Client: The target is the YukD family type VII secretion protein from Ligilactobacillus.

Target sequence: MDEQLIRIGLKYAGTVYDLQVSKKTTLKLLAEQLGPALAVVNVNLPAKFELHLLNKALTLDENVPLQAYPLGNGDQFEVSVRKENDDDK

Starting minibinder: DINGYKPDLTVILPPYDPNSPYYYIDFYVKFTKEGKPPFEVIIRIRIDKKTGTISRIKIRFFDLN

A model of the two together, with the target as the first chain:
């Protein structure tokens, strides 16, 4: 089985960005790289954010490679900012 | 510097293709941070020739080393 890239969408501020990434990446690494990358074209992500998978009932661990999950080309993520008050105190 | 990464940017204009309905602008960027492996991206902006608007933004991520 050949190693493959995955093409995913990132929704932010009304725009969808077409990302081509290794299936071996993690959401944590991708989030770290997205800020610098988008800043090149004057798109400024929040200082802290999460990547949430859209339209699938699947929760992803940010430290687990994407290839461990049933993701495919065309899956969409959104940039999400977690609120302080959602910790079920 | 975002998340401590320093960019090294090159702008690339692909050869003009009069038969394409699009213009393309590529940004090649190498990012470096002390103590971390570098990475590169290519950001391709596709512009519709007739409307002059961006119709696609693609980012390809590469790991170096």
């Amino acid at each position: 089985m050949d190693e493959q890239l995955i093409r995913i969408g990132l929704k932010y501020a009304g725009t969808v960005y077409d990302l081509q990434v290794s299936k071996k990446t993690t959401l944590k690494l991708l989030a770290e790289q997205l800020g610098p990358a988008l800043a090149v074209v004057n798109v400024n992500l929040p200082a802290k954010f999460e990547l949430h998978l859209l339209n699938k009932a699947l929760t992803l661990d940010e430290n687990v490679p994407l290839q461990a999950y049933p993701l495919g080309n065309g899956d969409q993520f959104e940039v999400s900012v977690r609120k302080e008050n959602d910790d079920d105190k | 510097d975002i998340n401590g990464y320093k960019p090294d940017l090159t702008v690339i204009l692909p050869p003009y293709d009069p038969n394409s309905p699009y213009y393309y602008i590529d940004f090649y960027v190498k990012f470096t941070k002390e103590g971390k492996p570098p990475f590169e991206v290519i950001i391709r902006i596709r512009i519709d020739k007739k409307t002059g608007t961006i119709s696609r933004i693609k980012i390809r991520f590469f790991d170096l080393n």

Consultant: All structures and outcomes here are computed predictions that only experiments could confirm.

Client: What does I59V+R60A do to the binder?

Consultant: It is predicted to be tolerated, with no gain, so the starting design remains our reference. Binder Val59 keeps the backbone hydrogen bonds to target Asp18 and Gln20 and still touches Leu19, but is too short to reach Leu38. Binder Ala60 meets Gln20, as arginine does.

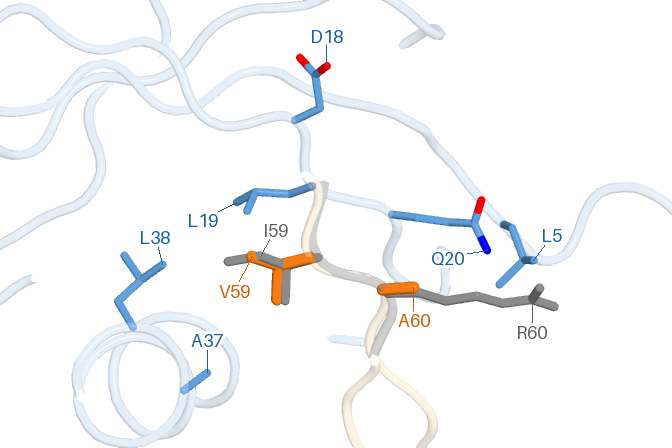
I59V+R60A near target Asp18, Leu19, Gln20 and Leu38, with old side chains gray, new ones orange and target residues blue. In every panel, a dashed line is a polar contact in that particular model; the text follows the consensus of the predictions, so the two can differ.

Client: And K58A+R60A?

Consultant: This mutant ties with the reference in silico and is set aside. Binder Lys58 lies against target Asp18 and Gln20, and Arg60 against Gln20. The alanines give up most of that contact, suggesting these long side chains contribute little.

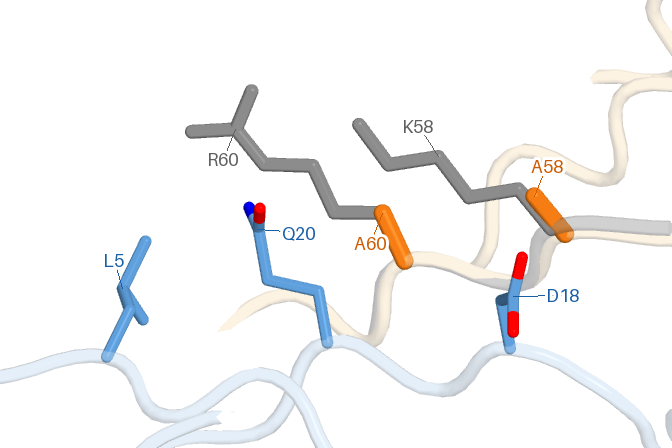
K58A+R60A beside target Asp18 and Gln20.

Client: What about F27Y+K58A?

Consultant: The pair is predicted to be tolerated, and the reference stays. Binder Tyr27 preserves the aromatic ring covering target Val40 and Val41, while Ala58 again only grazes target Asp18.

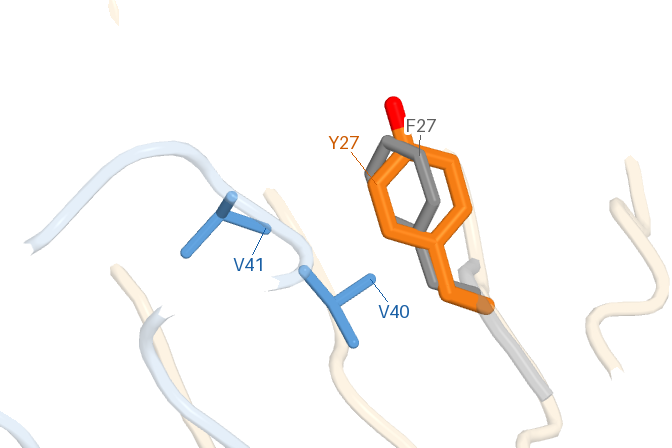
F27Y beside target Val40 and Val41.

Client: How does V41I+K58V fare?

Consultant: It comes out level in silico and is not adopted. The binder's Val41 hardly reaches target Ala37, whereas the larger isoleucine rests against it. Binder Val58 retains lysine's contacts with target Asp18 and Gln20, but binder Ile59 loses target Leu38.

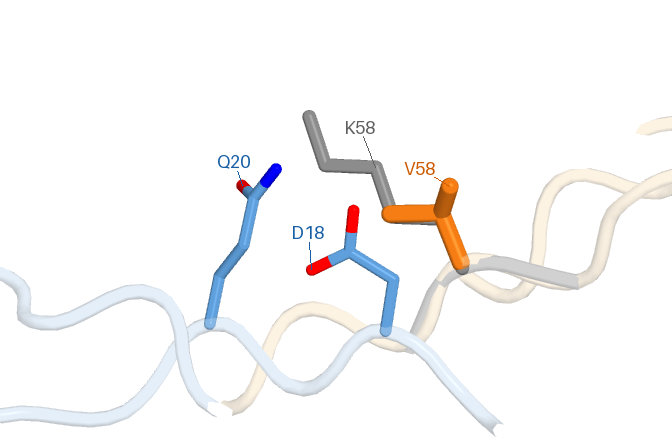
K58V beside target Asp18 and Gln20.

Client: What happens with E40L+I59V?

Consultant: It outperforms the starting design in silico and becomes the reference. The contacts don't explain why: binder position 40 has no lasting target contact before or after, and Val59 keeps its backbone bonds but loses target Leu38. Since I59V brings no gain alongside R60A, leucine may be helping by suiting the binder's strand better than glutamate, though no mutant isolates it.

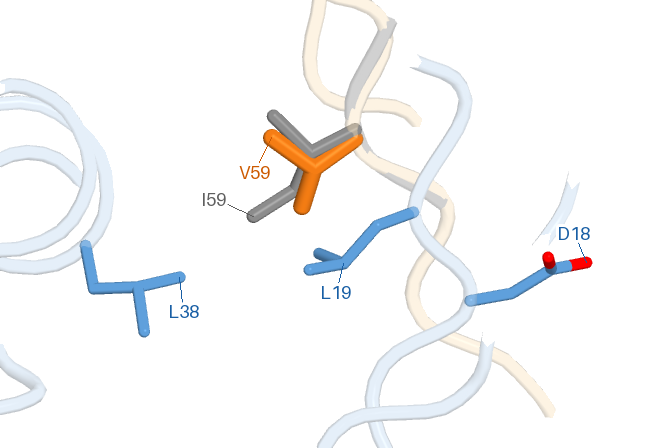
I59V beside target Asp18, Leu19 and Leu38.

Client: And N3K+F27W?

Consultant: That is predicted to be damaging, so it is dropped. Binder Asn3 hydrogen-bonds to the backbone of target Glu32; lysine gives this up and lies against Pro36, while binder Ile2 loses target Gly35. Binder Trp27 still covers target Val40 and Val41, and binder Phe31 gains contact with Val40. The disturbed loop may be responsible, but so might tryptophan's bulk.

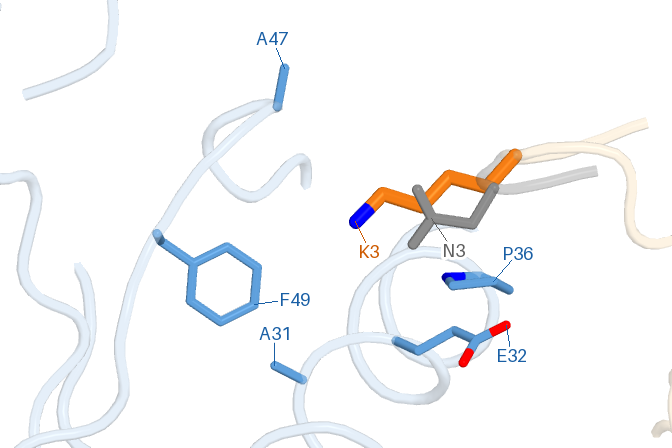
N3K near target Glu32 and Pro36.

Client: What does Y5K+F31M give?

Consultant: It underperforms severely in silico. Binder Tyr5 leans on target Glu32 and Pro36, whereas lysine finds no stable partner. Replacing binder Phe31 with methionine keeps target Pro36 but loses Ala37. The binder's Ile2 contacts and Asn3 hydrogen bond also vanish, suggesting that one or both rings hold this loop against the target helix.

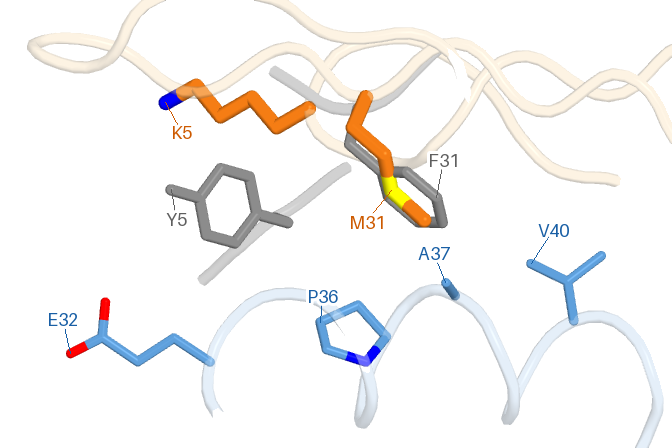
Y5K+F31M near target Glu32, Pro36, Ala37 and Val40.

Client: How about P18K+R60A?

Consultant: The predicted effect is neutral, leaving the reference unchanged. Binder position 18 sits in a loop and engages the target with neither side chain. Ala60 maintains contact with target Gln20, so arginine again looks dispensable.

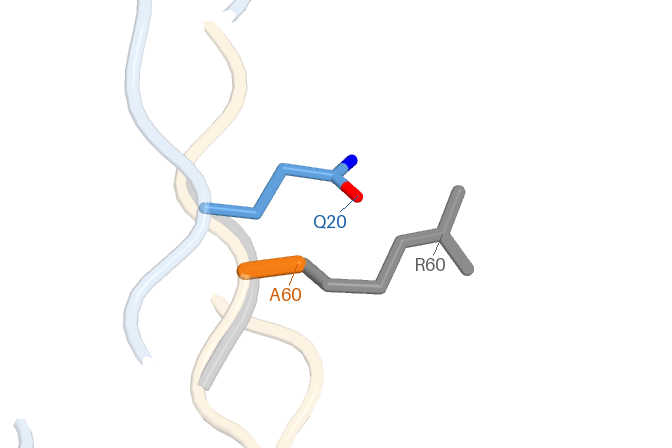
R60A beside target Gln20.

Client: And F27Y+V29T?

Consultant: This mutant is predicted to be advantageous, and both changes enter the reference. Like their predecessors on this binder strand, Tyr27 covers target Val40 and Val41, and Thr29 touches Val40. That target valine gains binder Phe31 as a partner and loses Ile43. Each change introduces a hydroxyl while roughly preserving shape, perhaps adjusting the fit. F27Y gives no gain with K58A, hinting at threonine or the combination.

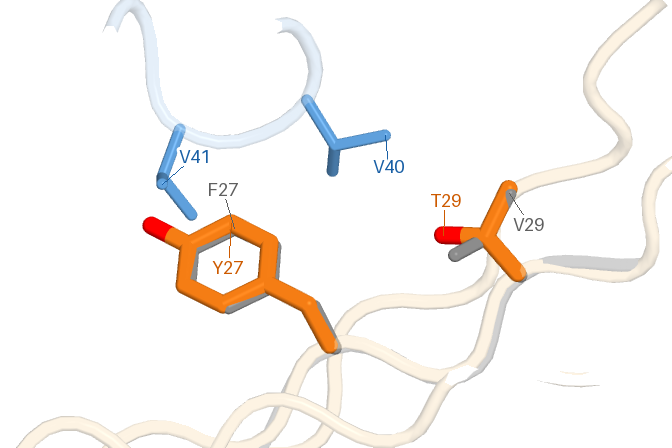
F27Y+V29T beside target Val40 and Val41.

Client: What comes of L9T+Y16D?

Consultant: It outperforms the reference in silico and replaces it. The binder's strand residue Leu9 rests on target Val40, which threonine only brushes, and loop position 16 has no persistent target contact either way. The contacts offer no explanation; a more polar surface might suit the binder itself.

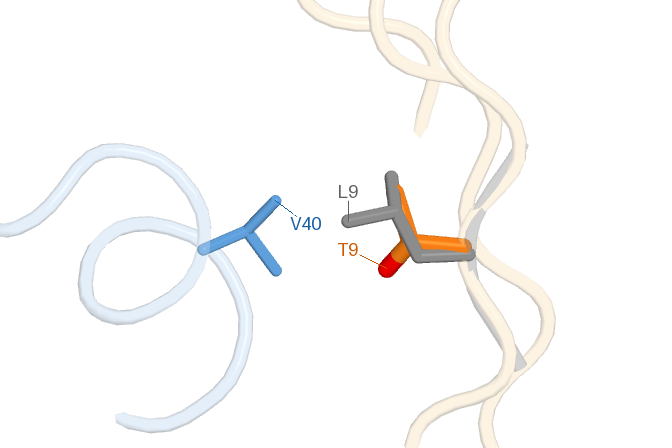
L9T beside target Val40.

Client: What about S55A+R60A?

Consultant: It is predicted to be tolerated, but is not carried forward. Neither serine nor alanine at binder position 55 holds a target contact, and Ala60, farther along that strand, still meets target Gln20.

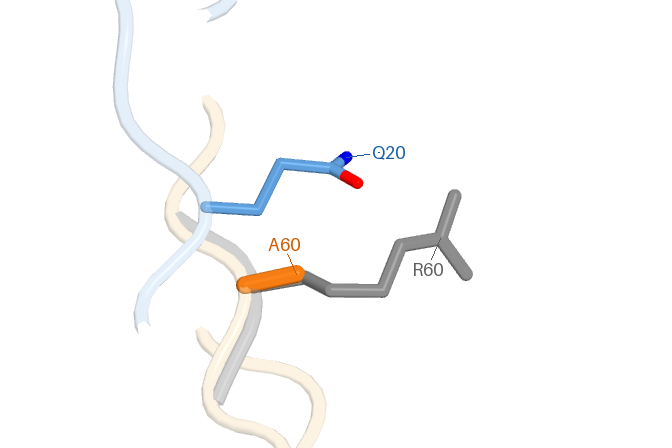
R60A with target Gln20.

Client: And K58A+R60A on this reference?

Consultant: Again it ties in silico, and the reference stands. Binder Lys58 now only skims target Asp18 and Gln20, so alanine has little to lose. Ala60's fainter contact with Gln20 carries no apparent cost, and binder Arg56 settles against target Asp18.

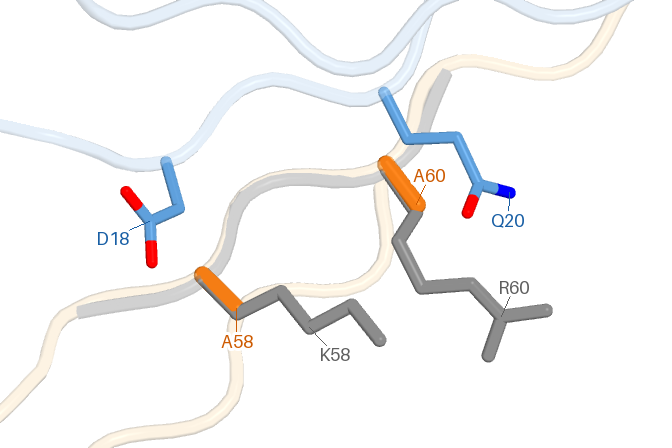
K58A+R60A with target Asp18 and Gln20.

Client: How does F39D+R60P do?

Consultant: It is predicted to be highly damaging. The mutant cannot be placed reliably on the target, so its contacts are unknown. In the reference, binder Phe39 lies against target Gln33, and Arg60 against target Gln20. Aspartate swaps a ring for a charge, while proline lacks a backbone NH and may distort the strand that pairs with the target, even where alanine fits. Either could be responsible.

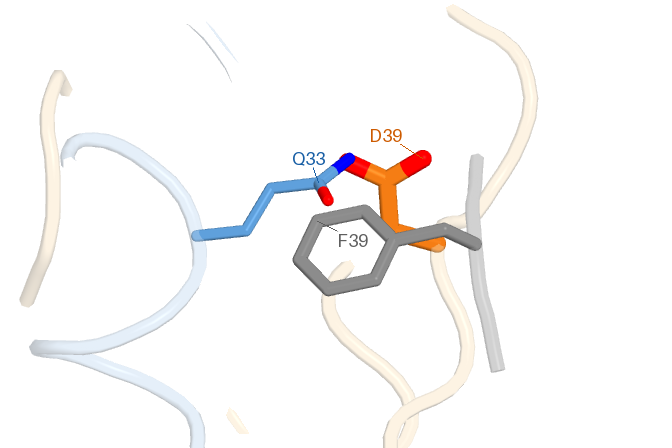
F39D near target Gln33, with the mutant laid onto the reference's pose.

Client: What about I2N+V41A?

Consultant: This one underperforms in silico. Binder Ile2 spans target Gly35 and Pro36, but asparagine keeps only Pro36. Binder Val41, which contacts target Ala37 in this reference, becomes an alanine that scarcely reaches it. Binder Ile43, Ile45 and Lys58 pick up contacts, apparently without making up for the lost nonpolar coverage.

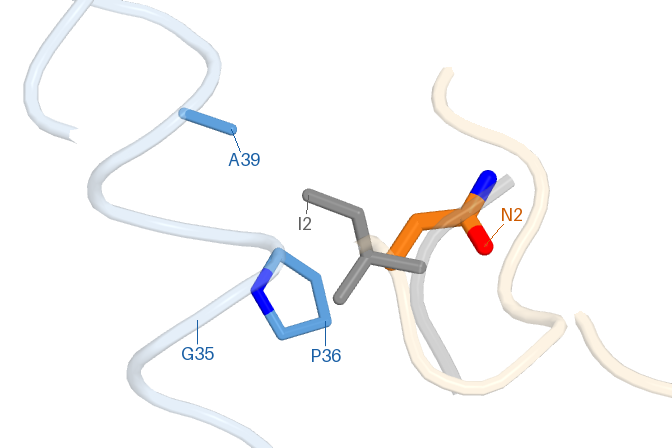
I2N near target Gly35 and Pro36.

Client: And V41A+K58S?

Consultant: It too is predicted to be damaging. Binder Ala41 again falls short of target Ala37, although binder Ile43 and Ile45 gain target Val40 and Val41, respectively. Binder Ser58 touches target Asp18 more than lysine does. Because position 58 accepts alanine and valine, V41A is the likelier cause.

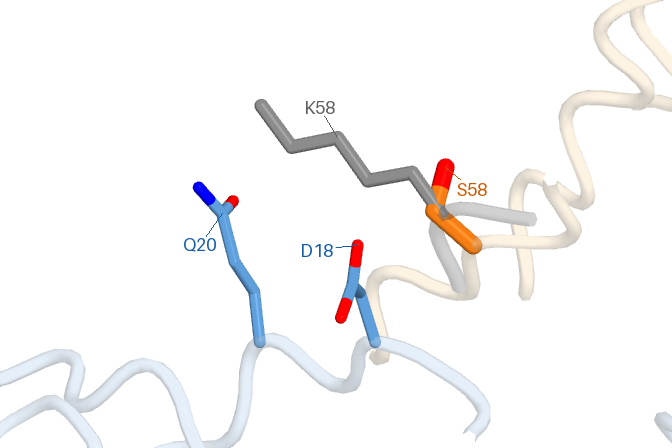
K58S beside target Asp18 and Gln20.

Client: What does V41S+I43E do?

Consultant: It underperforms by a wide margin in silico. Binder Ser41 nearly loses target Ala37, and Glu43 takes isoleucine's place against the target's Val41. Putting a polar group and a charge on this nonpolar patch probably costs favorable interactions with water, despite added contacts from binder Ile45 and Lys58.

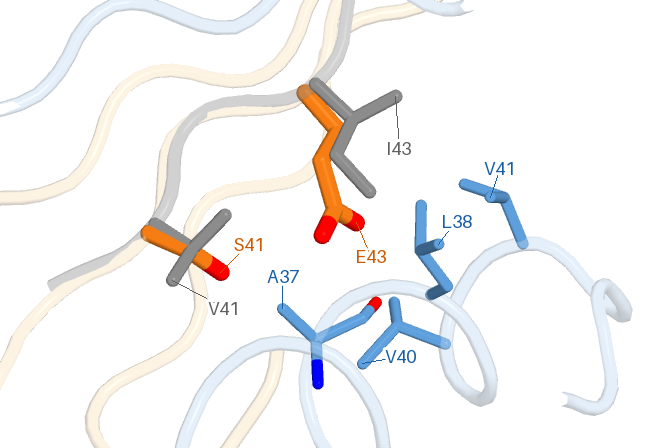
V41S+I43E near target Ala37, Leu38, Val40 and Val41.

Client: Which design is best overall?

Consultant: The one carrying L9T+Y16D+F27Y+V29T+E40L+I59V. It far outperforms the start in silico, and its interface is predicted with confidence.

Final sequence: DINGYKPDTTVILPPDDPNSPYYYIDYYTKFTKEGKPPFLVIIRIRIDKKTGTISRIKVRFFDLN

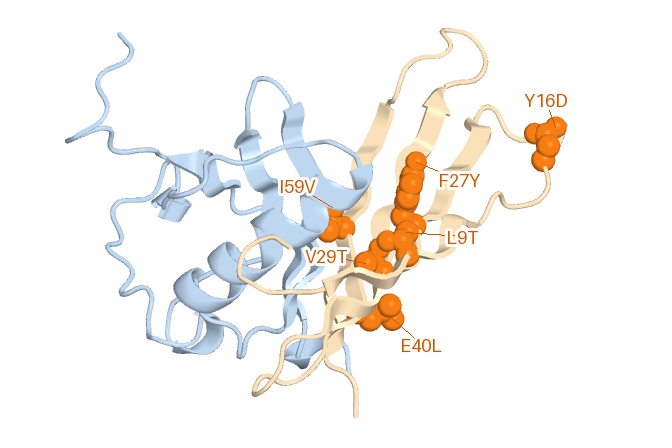
The final complex, with the target pale blue, the binder pale orange and side chains that differ from the start as orange spheres.

Client: So what does this target want from a binder?

Consultant: The predictions favor a binder strand paired with the target's own, with backbone hydrogen bonds from binder Ile57, Val59 and Phe61 to target Asp18 and Gln20. Their nonpolar side chains cover target Tyr17, Leu19 and Val21, with Phe61 also reaching the helix at Leu30, Gln33, Leu34 and Ala37. Salt bridges join binder Arg56 to target Asp18, and binder Lys33 to target Glu32. Binder positions 58 and 60 can be as small as alanine.

Along the target helix, the predictions favor aromatic rings at binder positions 5, 27, 31 and 39, branched nonpolar side chains at 2, 41 and 43, and a hydrogen-bonding asparagine at 3, with threonine fitting at 9 and 29. Judging from paired changes, they disfavor loosening the N-terminal loop, removing the rings at 5, 31 or 39, putting proline in the pairing strand, shrinking binder Val41, or placing charge against the target's valines.